# Reading an antibody interface on an EthD domain

A glutamate on a loop brings a negative charge to this largely nonpolar site on an EthD domain-containing protein from Actinomycetes. All structures and outcomes here are computed predictions, and none comes from an experiment.

Target: MTNAIMVVKTNPVGGREDEFNAWYSGQHVPEILRVPGFVGARRYVALDQPVDDGGDAGFRYVAIYEIEGPVPDALAALGAAGIEPSPAMDERTSVAVYTTFPPKP

Starting antibody Fv: VH: EVQLVESGGDLVKPGGSLKLSCAASRFFYPFYMVSWVRQTPDKRLEWVATILIGFSLTYYPDSVKGRFTISRDNAKNTLYLQMSSLRSEDTAMYYCARSVLSGAFYWGQGTSVTVSS VL: DVVMTQTPLSLPVSLGDQASISCRSSQSIVDSNGNTFLHWYLQKPGQSPKVLMYKVSNRFSGVSDRFSGSGSGTDFTLKISRVEAEDLGVYFCSQTLQYPYTFGAGTKLELK

Predicted starting complex, target first:
Amino acid sequence: MTNAIMVVKTNPVGGREDEFNAWYSGQHVPEILRVPGFVGARRYVALDQPVDDGGDAGFRYVAIYEIEGPVPDALAALGAAGIEPSPAMDERTSVAVYTTFPPKP
Amino acid sequence: EVQLVESGGDLVKPGGSLKLSCAASRFFYPFYMVSWVRQTPDKRLEWVATILIGFSLTYYPDSVKGRFTISRDNAKNTLYLQMSSLRSEDTAMYYCARSVLSGAFYWGQGTSVTVSS
Amino acid sequence: DVVMTQTPLSLPVSLGDQASISCRSSQSIVDSNGNTFLHWYLQKPGQSPKVLMYKVSNRFSGVSDRFSGSGSGTDFTLKISRVEAEDLGVYFCSQTLQYPYTFGAGTKLELK
């Protein structure tokens, strides 16, 4: 049963959006799903062009990954996996983990 | 491949402090796990710190816990190892290393620290 | 702590020889998924260590197929089928299953 999500917000490098999306959906998501504890993923795109105001509104793409089991173990395994970003992915990223509410004991 | 370059090694007296830097050739991706490993004069390798970048999770062996702190500058592609209460046994070449391929280390070039009266 | 023991500490060879280096862990370094967290590095004089093998038998990108790794449980072996001059240096094994991460004392591969 899913007990947390990892929310990753990203942008493509200008002019490389098709390359970014092909890599992200075709390679990056499957790589993360092979990490122990990561059991599902879904990608979303901004409804409107984001306005870069220095906050989260400046990201065009979101990937939400589902985590089962102990979150610290899943994150450690993710760090050890050696996953590389594509050169088509812009350097500015946002990552956060959220657990179920109300918190489980 | 992201390249790692260490700097800040120096000669210091026992009890002193020193801050080492590890600069990446490109940004530190949030999923990177980066470690400091030292090689003592007898050529033995000893792990001394690890950080999981995007989550600021840090780990230390007992030999340095409370004396060494790994950190990063949010605005730079740089990690730091802050060392305090230095002892002669901390004399070593200090390497910054990124975990790849399920935990194998990809190593930087090293920076030399000597702790001597 | 997991103690990693390498033998021999010094291995004199002639170019073209086959070489074999042993690494033993004081306890299992296998995770719940069956992955074995044993890695090999080569450190040439004046250089940082370079990853050679990961998870026992997998060669890092660009490593010659003259290198092979094997073993299970707590006993591991690195073999070099035909030693070349660029293979000379100190070989380290390591485990990354659990903190503290630990290394063998090294095996110096050197000419007779």

H: and L: mark the antibody's heavy and light chains, each numbered sequentially; unprefixed residues belong to the target. Each candidate is made from, and compared with, the parent sequence, the best design so far.

## 1. H:Gly54

H:Gly54 in CDR-H2 grazes Val95. What does aspartate in its place do?

Result: The candidate ranks worse. The contact stays marginal, and a charge may be poorly suited to this nonpolar neighborhood.

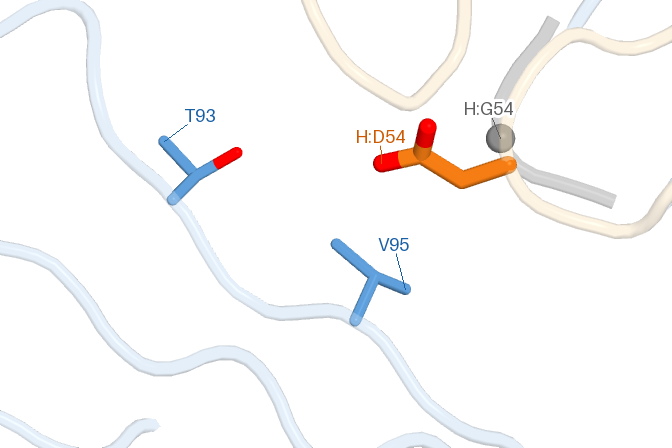
Aspartate in place of H:Gly54 near Thr93 and Val95, with old side chains gray, new ones orange and target residues blue. The close-ups each come from a single predicted structure, whose polar contacts are dashed; a bond that most other predictions lack is treated as absent in the text.

## 2. H:Pro30

H:Pro30 in CDR-H1 rests on Val95. How does tryptophan in its place fare?

Result: The edit is predicted to be harmless, but is not kept. The indole adds Met6, Val8, Ile32, Leu78 and Thr93, while H:Tyr29 loses its hydrogen bond and packing with His28. Gains and losses may cancel.

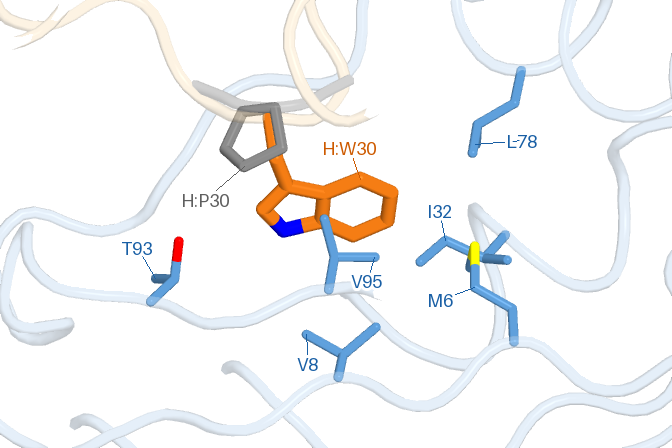
Tryptophan in place of H:Pro30, with Met6, Val8, Ile32, Leu78, Thr93 and Val95.

## 3. H:Phe55, H:Leu101 and L:Phe37

H:Phe55 covers Met6, Leu75, Val95 and Val97, H:Leu101 brushes Ala80, Ala81 and Gly82, and L:Phe37 makes no lasting contact. What follows from asparagine, glutamine and leucine in their respective places?

Result: The calculation favors this candidate, which becomes the parent sequence. H:Asn55 lets go of the target, and the other edited positions stay peripheral. New hydrogen bonds join H:Tyr32 to the Ile83 backbone and the H:Met33 backbone to that of Gly79. The antibody may seat better, though no single edit can be credited.

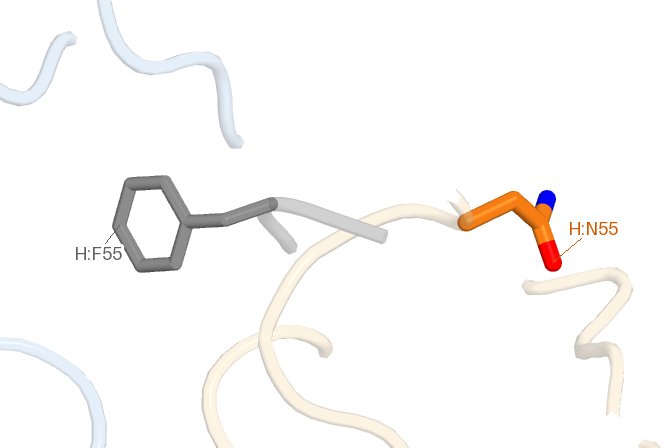
Asparagine in place of H:Phe55, with the old binder laid onto the new pose and no target residue close enough to draw.

## 4. H:Phe27

H:Phe27 in CDR-H1 lies against Pro85, Met89, Glu91 and Thr93. What happens with asparagine in its place?

Result: The edit is disfavored by the calculation. A backbone hydrogen bond to Glu91 replaces the ring's packing, probably a poor trade for covering proline and methionine.

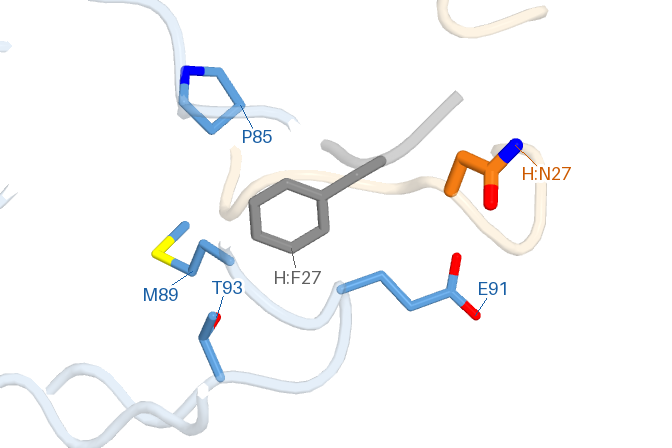
Asparagine in place of H:Phe27, with Pro85, Met89, Glu91 and Thr93.

## 5. H:Ser102

H:Ser102 in CDR-H3 forms a backbone-to-backbone hydrogen bond with Ala80. Does threonine in its place matter?

Result: It ranks far worse. The bond survives, but H:Ile53 loses Leu75 and Val97, and H:Leu57 loses Pro72. Branching next to the backbone may alter the loop and shift the antibody.

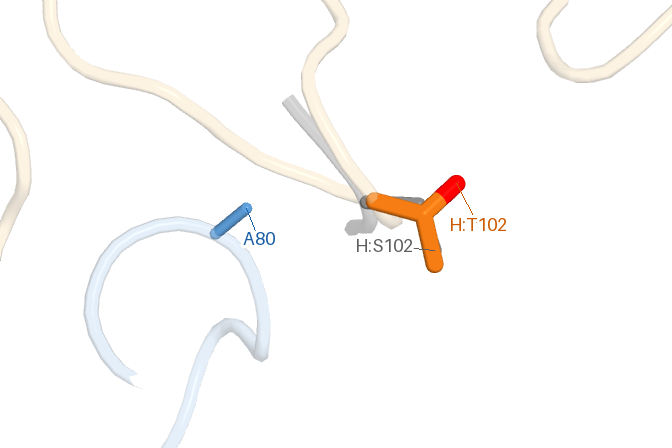
Threonine in place of H:Ser102, beside Ala80.

## 6. H:Met33

H:Met33 in CDR-H1 packs against Gly79 and bonds to it backbone to backbone. What about phenylalanine in its place?

Result: The ranking hardly moves, and methionine stays. The ring covers Gly79 and Ala80, and H:Phe31 gains packing, perhaps offsetting the loss of the hydrogen bond.

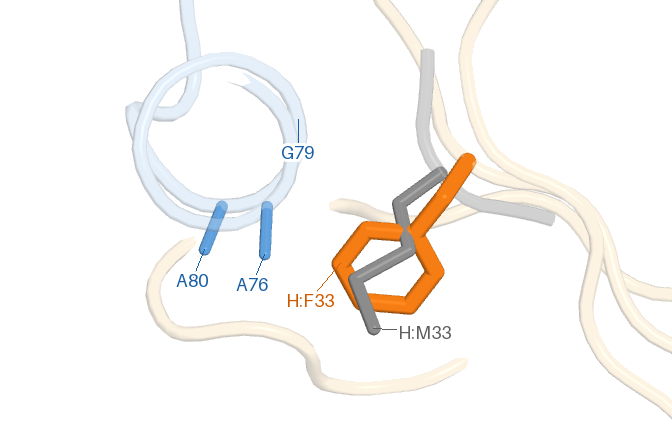
Phenylalanine in place of H:Met33, with Ala76, Gly79 and Ala80.

## 7. H:Ser99

H:Ser99 in CDR-H3 sits against Ala80. What is the effect of alanine in its place?

Result: The edit is predicted to be helpful and joins the parent sequence. Alanine keeps the Ala80 contact, and H:Met33 gains Ala76. A methyl group probably suits this nonpolar helix face better than a hydroxyl, which is costly to strip of water.

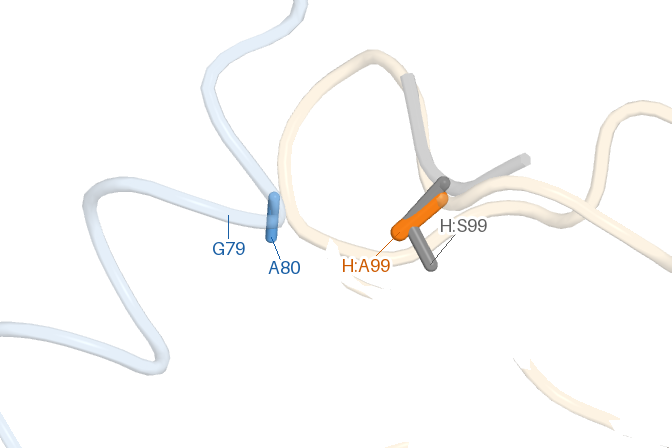
Alanine in place of H:Ser99, with Gly79 and Ala80.

## 8. H:Pro30, H:Ile53 and H:Arg98

H:Pro30 touches Val95, H:Ile53 meets Leu75, Val95 and Val97, and H:Arg98 forms a salt bridge with Glu84. How do isoleucine, lysine and alanine fare in their respective places?

Result: The candidate is strongly disfavored, and no reliable binding pose emerges. Putting charge on a nonpolar patch and removing the salt bridge are both plausible causes, but the edits cannot be separated.

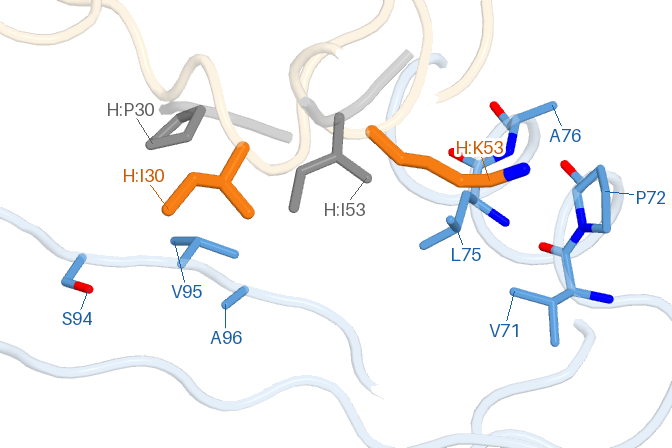
Lysine in place of H:Ile53 and isoleucine in place of H:Pro30, laid onto the parent's pose near Leu75 and Val95.

## 9. H:Tyr32

H:Tyr32 in CDR-H1 hydrogen-bonds to Glu84 and the Ile83 backbone. What does asparagine in its place change?

Result: The edit is predicted to be harmful. Asparagine keeps the Ile83 bond but loses Glu84, perhaps because it is too short to serve both.

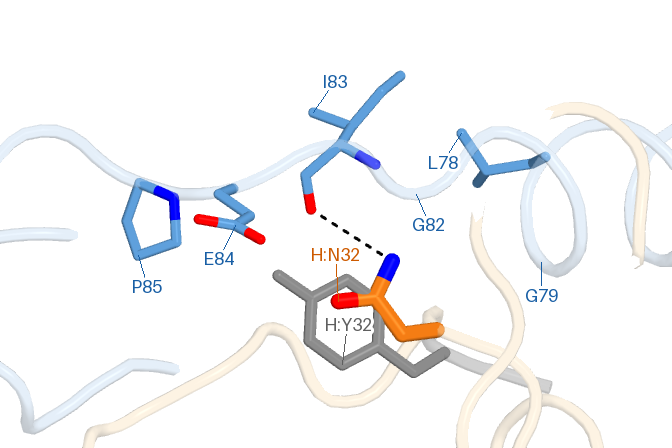
Asparagine in place of H:Tyr32, with Gly82, Ile83, Glu84 and Pro85.

## 10. H:Phe27, H:Phe31 and H:Arg98

H:Phe27 spans Pro85, Met89, Glu91 and Thr93, H:Phe31 contacts Leu78 and Val95, and H:Arg98 pairs with Glu84. What comes of tryptophan, tyrosine and lysine in their respective places?

Result: Together they rank worse. Lysine keeps the salt bridge and tyrosine adds Ile32, but tryptophan loses Thr93, and H:Tyr32 loses its Ile83 bond. Even conservative edits seem able to disturb the fit, though which matters most is unclear.

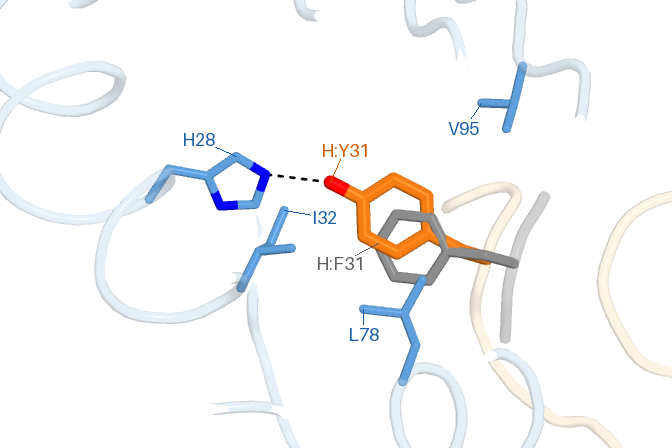
Tyrosine in place of H:Phe31, with His28, Ile32, Leu78 and Val95.

## 11. H:Phe27, H:Leu52 and H:Ser102

H:Phe27 lies over Pro85, Met89, Glu91 and Thr93, H:Leu52 meets Leu75 and Ala76, and H:Ser102 bonds to Ala80. What if tyrosine, methionine and leucine take their respective places?

Result: The calculation strongly disfavors the combination. It yields no trustworthy pose, so there are no contacts to explain why.

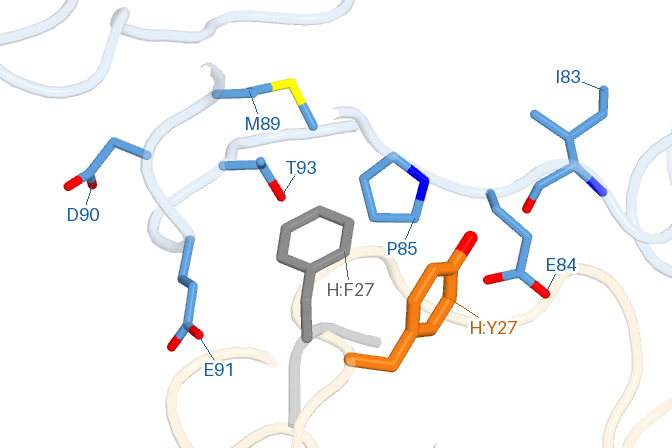
Tyrosine in place of H:Phe27, laid onto the parent's pose near Pro85, Met89, Glu91 and Thr93.

## 12. H:Ser102

H:Ser102 holds Ala80 through its backbone. How does tryptophan in its place compare?

Result: It is predicted to be harmless, and serine stays. The backbone bond persists, and H:Arg26 gains a salt bridge with Glu91. Bulk alone therefore seems unlikely to explain threonine's result.

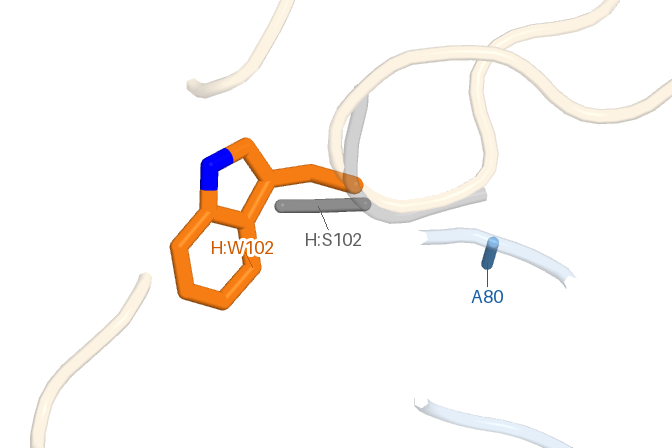
Tryptophan in place of H:Ser102, beside Ala80.

## 13. H:Pro30

H:Pro30 leans on Val95. What does leucine in its place bring?

Result: This candidate ranks worse. Leucine extends to Thr93 and Ser94, while H:Ile53 loses Leu75. It may give up proline's rigidity without tryptophan's broad packing to compensate.

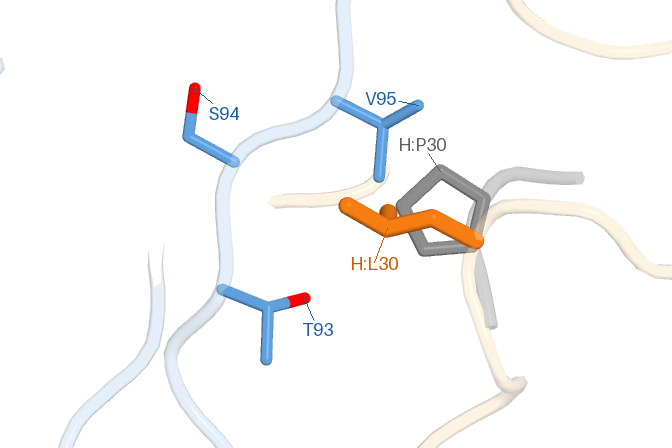
Leucine in place of H:Pro30, with Thr93, Ser94 and Val95.

## 14. H:Leu52

H:Leu52 in CDR-H2 fits against Leu75 and Ala76. What happens with tyrosine in its place?

Result: The edit is predicted to be very harmful. Tyrosine keeps Leu75 but trades Ala76 for Gly79. The long ring may sit poorly against the helix, although this modest contact change hardly explains so large a drop.

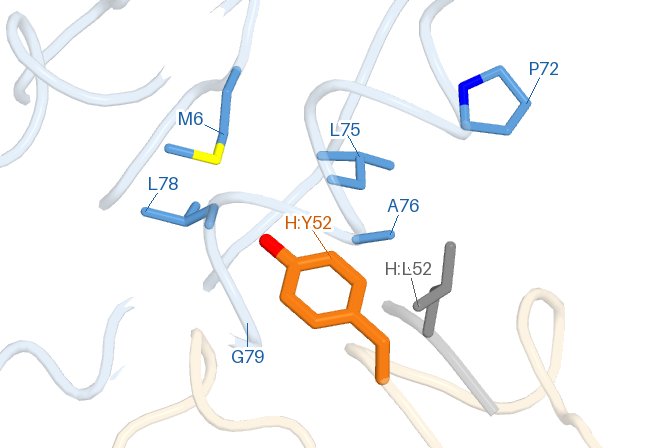
Tyrosine in place of H:Leu52, with Leu75, Ala76, Leu78 and Gly79.

## 15. H:Phe31, H:Tyr32 and L:Asn35

H:Phe31 rests on Leu78 and Val95, H:Tyr32 bonds to Ile83 and Glu84, and L:Asn35 has no stable contact. How do tyrosine, glutamine and tyrosine perform in their respective places?

Result: The candidate ranks far worse. H:Tyr31 gains Met6, Ile32 and a hydrogen bond to His28 but leaves Val95, while L:Tyr35 stays clear of the target. H:Gln32 loses both of the old hydrogen bonds, a plausible contributor that is not tested alone.

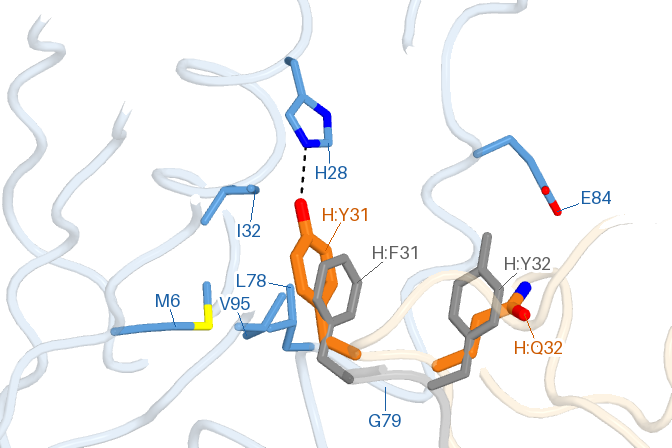
Tyrosine in place of H:Phe31 and glutamine in place of H:Tyr32, with His28, Leu78, Glu84 and Val95.

## 16. H:Tyr29, H:Phe31 and H:Leu57

H:Tyr29 bonds to His28 and packs against it, Pro85 and Met89; H:Phe31 meets Leu78 and Val95; H:Leu57 touches Pro72. What follows from arginine, proline and histidine in their respective places?

Result: The set is strongly disfavored, with no dependable pose. Removing both aromatic rings may undermine the packing of CDR-H1, but no single edit can be blamed.

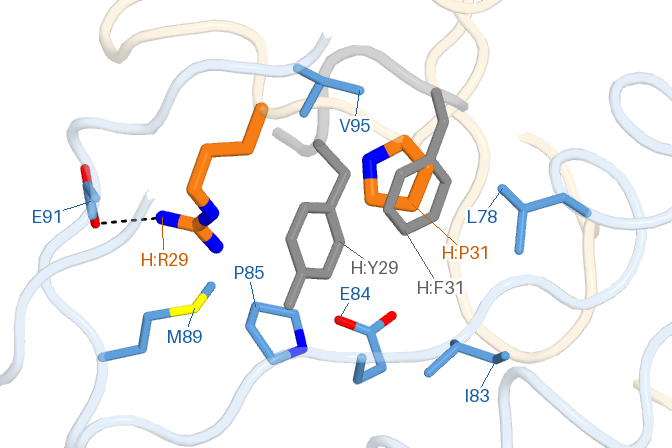
Arginine in place of H:Tyr29 and proline in place of H:Phe31, laid onto the parent's pose near Leu78, Pro85, Met89 and Val95.

## What the predictions favor

The best design is candidate 7, carrying H:Asn55, H:Ala99, H:Gln101 and L:Leu37. It ranks far better than the start, and its interface is predicted with confidence.

Final sequence: VH: EVQLVESGGDLVKPGGSLKLSCAASRFFYPFYMVSWVRQTPDKRLEWVATILIGNSLTYYPDSVKGRFTISRDNAKNTLYLQMSSLRSEDTAMYYCARAVQSGAFYWGQGTSVTVSS VL: DVVMTQTPLSLPVSLGDQASISCRSSQSIVDSNGNTLLHWYLQKPGQSPKVLMYKVSNRFSGVSDRFSGSGSGTDFTLKISRVEAEDLGVYFCSQTLQYPYTFGAGTKLELK

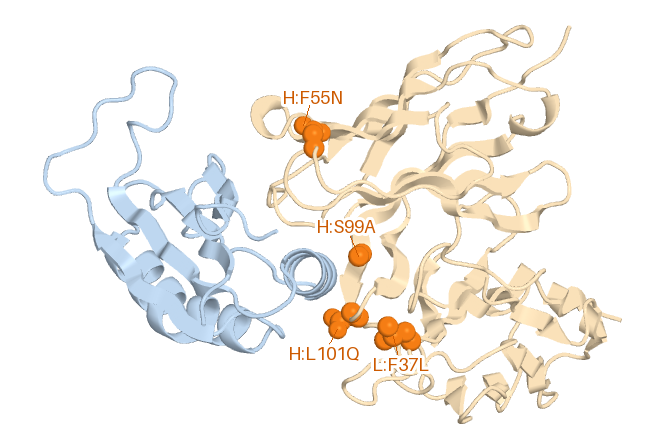
The final complex, with the target pale blue, the binder pale orange and the side chains that differ from the start as orange spheres.

The heavy chain carries the modelled interface. The predictions favor aromatic rings in CDR-H1: H:Phe27 and H:Tyr29 over Pro85 and Met89, and H:Phe31 against Leu78 and Val95, with H:Pro30 alongside. Glu84 is met by tyrosine at H:32 and a positive charge at H:98, though that charge is never tested alone.

The nonpolar surface from Pro72 to Ala80 and across to Val97 takes aliphatic side chains: H:Met33, H:Leu52, H:Ile53, H:Leu57 and the small H:Ala99. Backbone hydrogen bonds from H:33 and H:102 hold Gly79 and Ala80.

The calculations advise against asparagine at H:27 or H:32, leucine at H:30, aspartate at H:54 and especially tyrosine at H:52 or threonine at H:102. Extra contacts do not by themselves improve predicted binding, and preserving the existing packing and hydrogen bonds appears to matter more.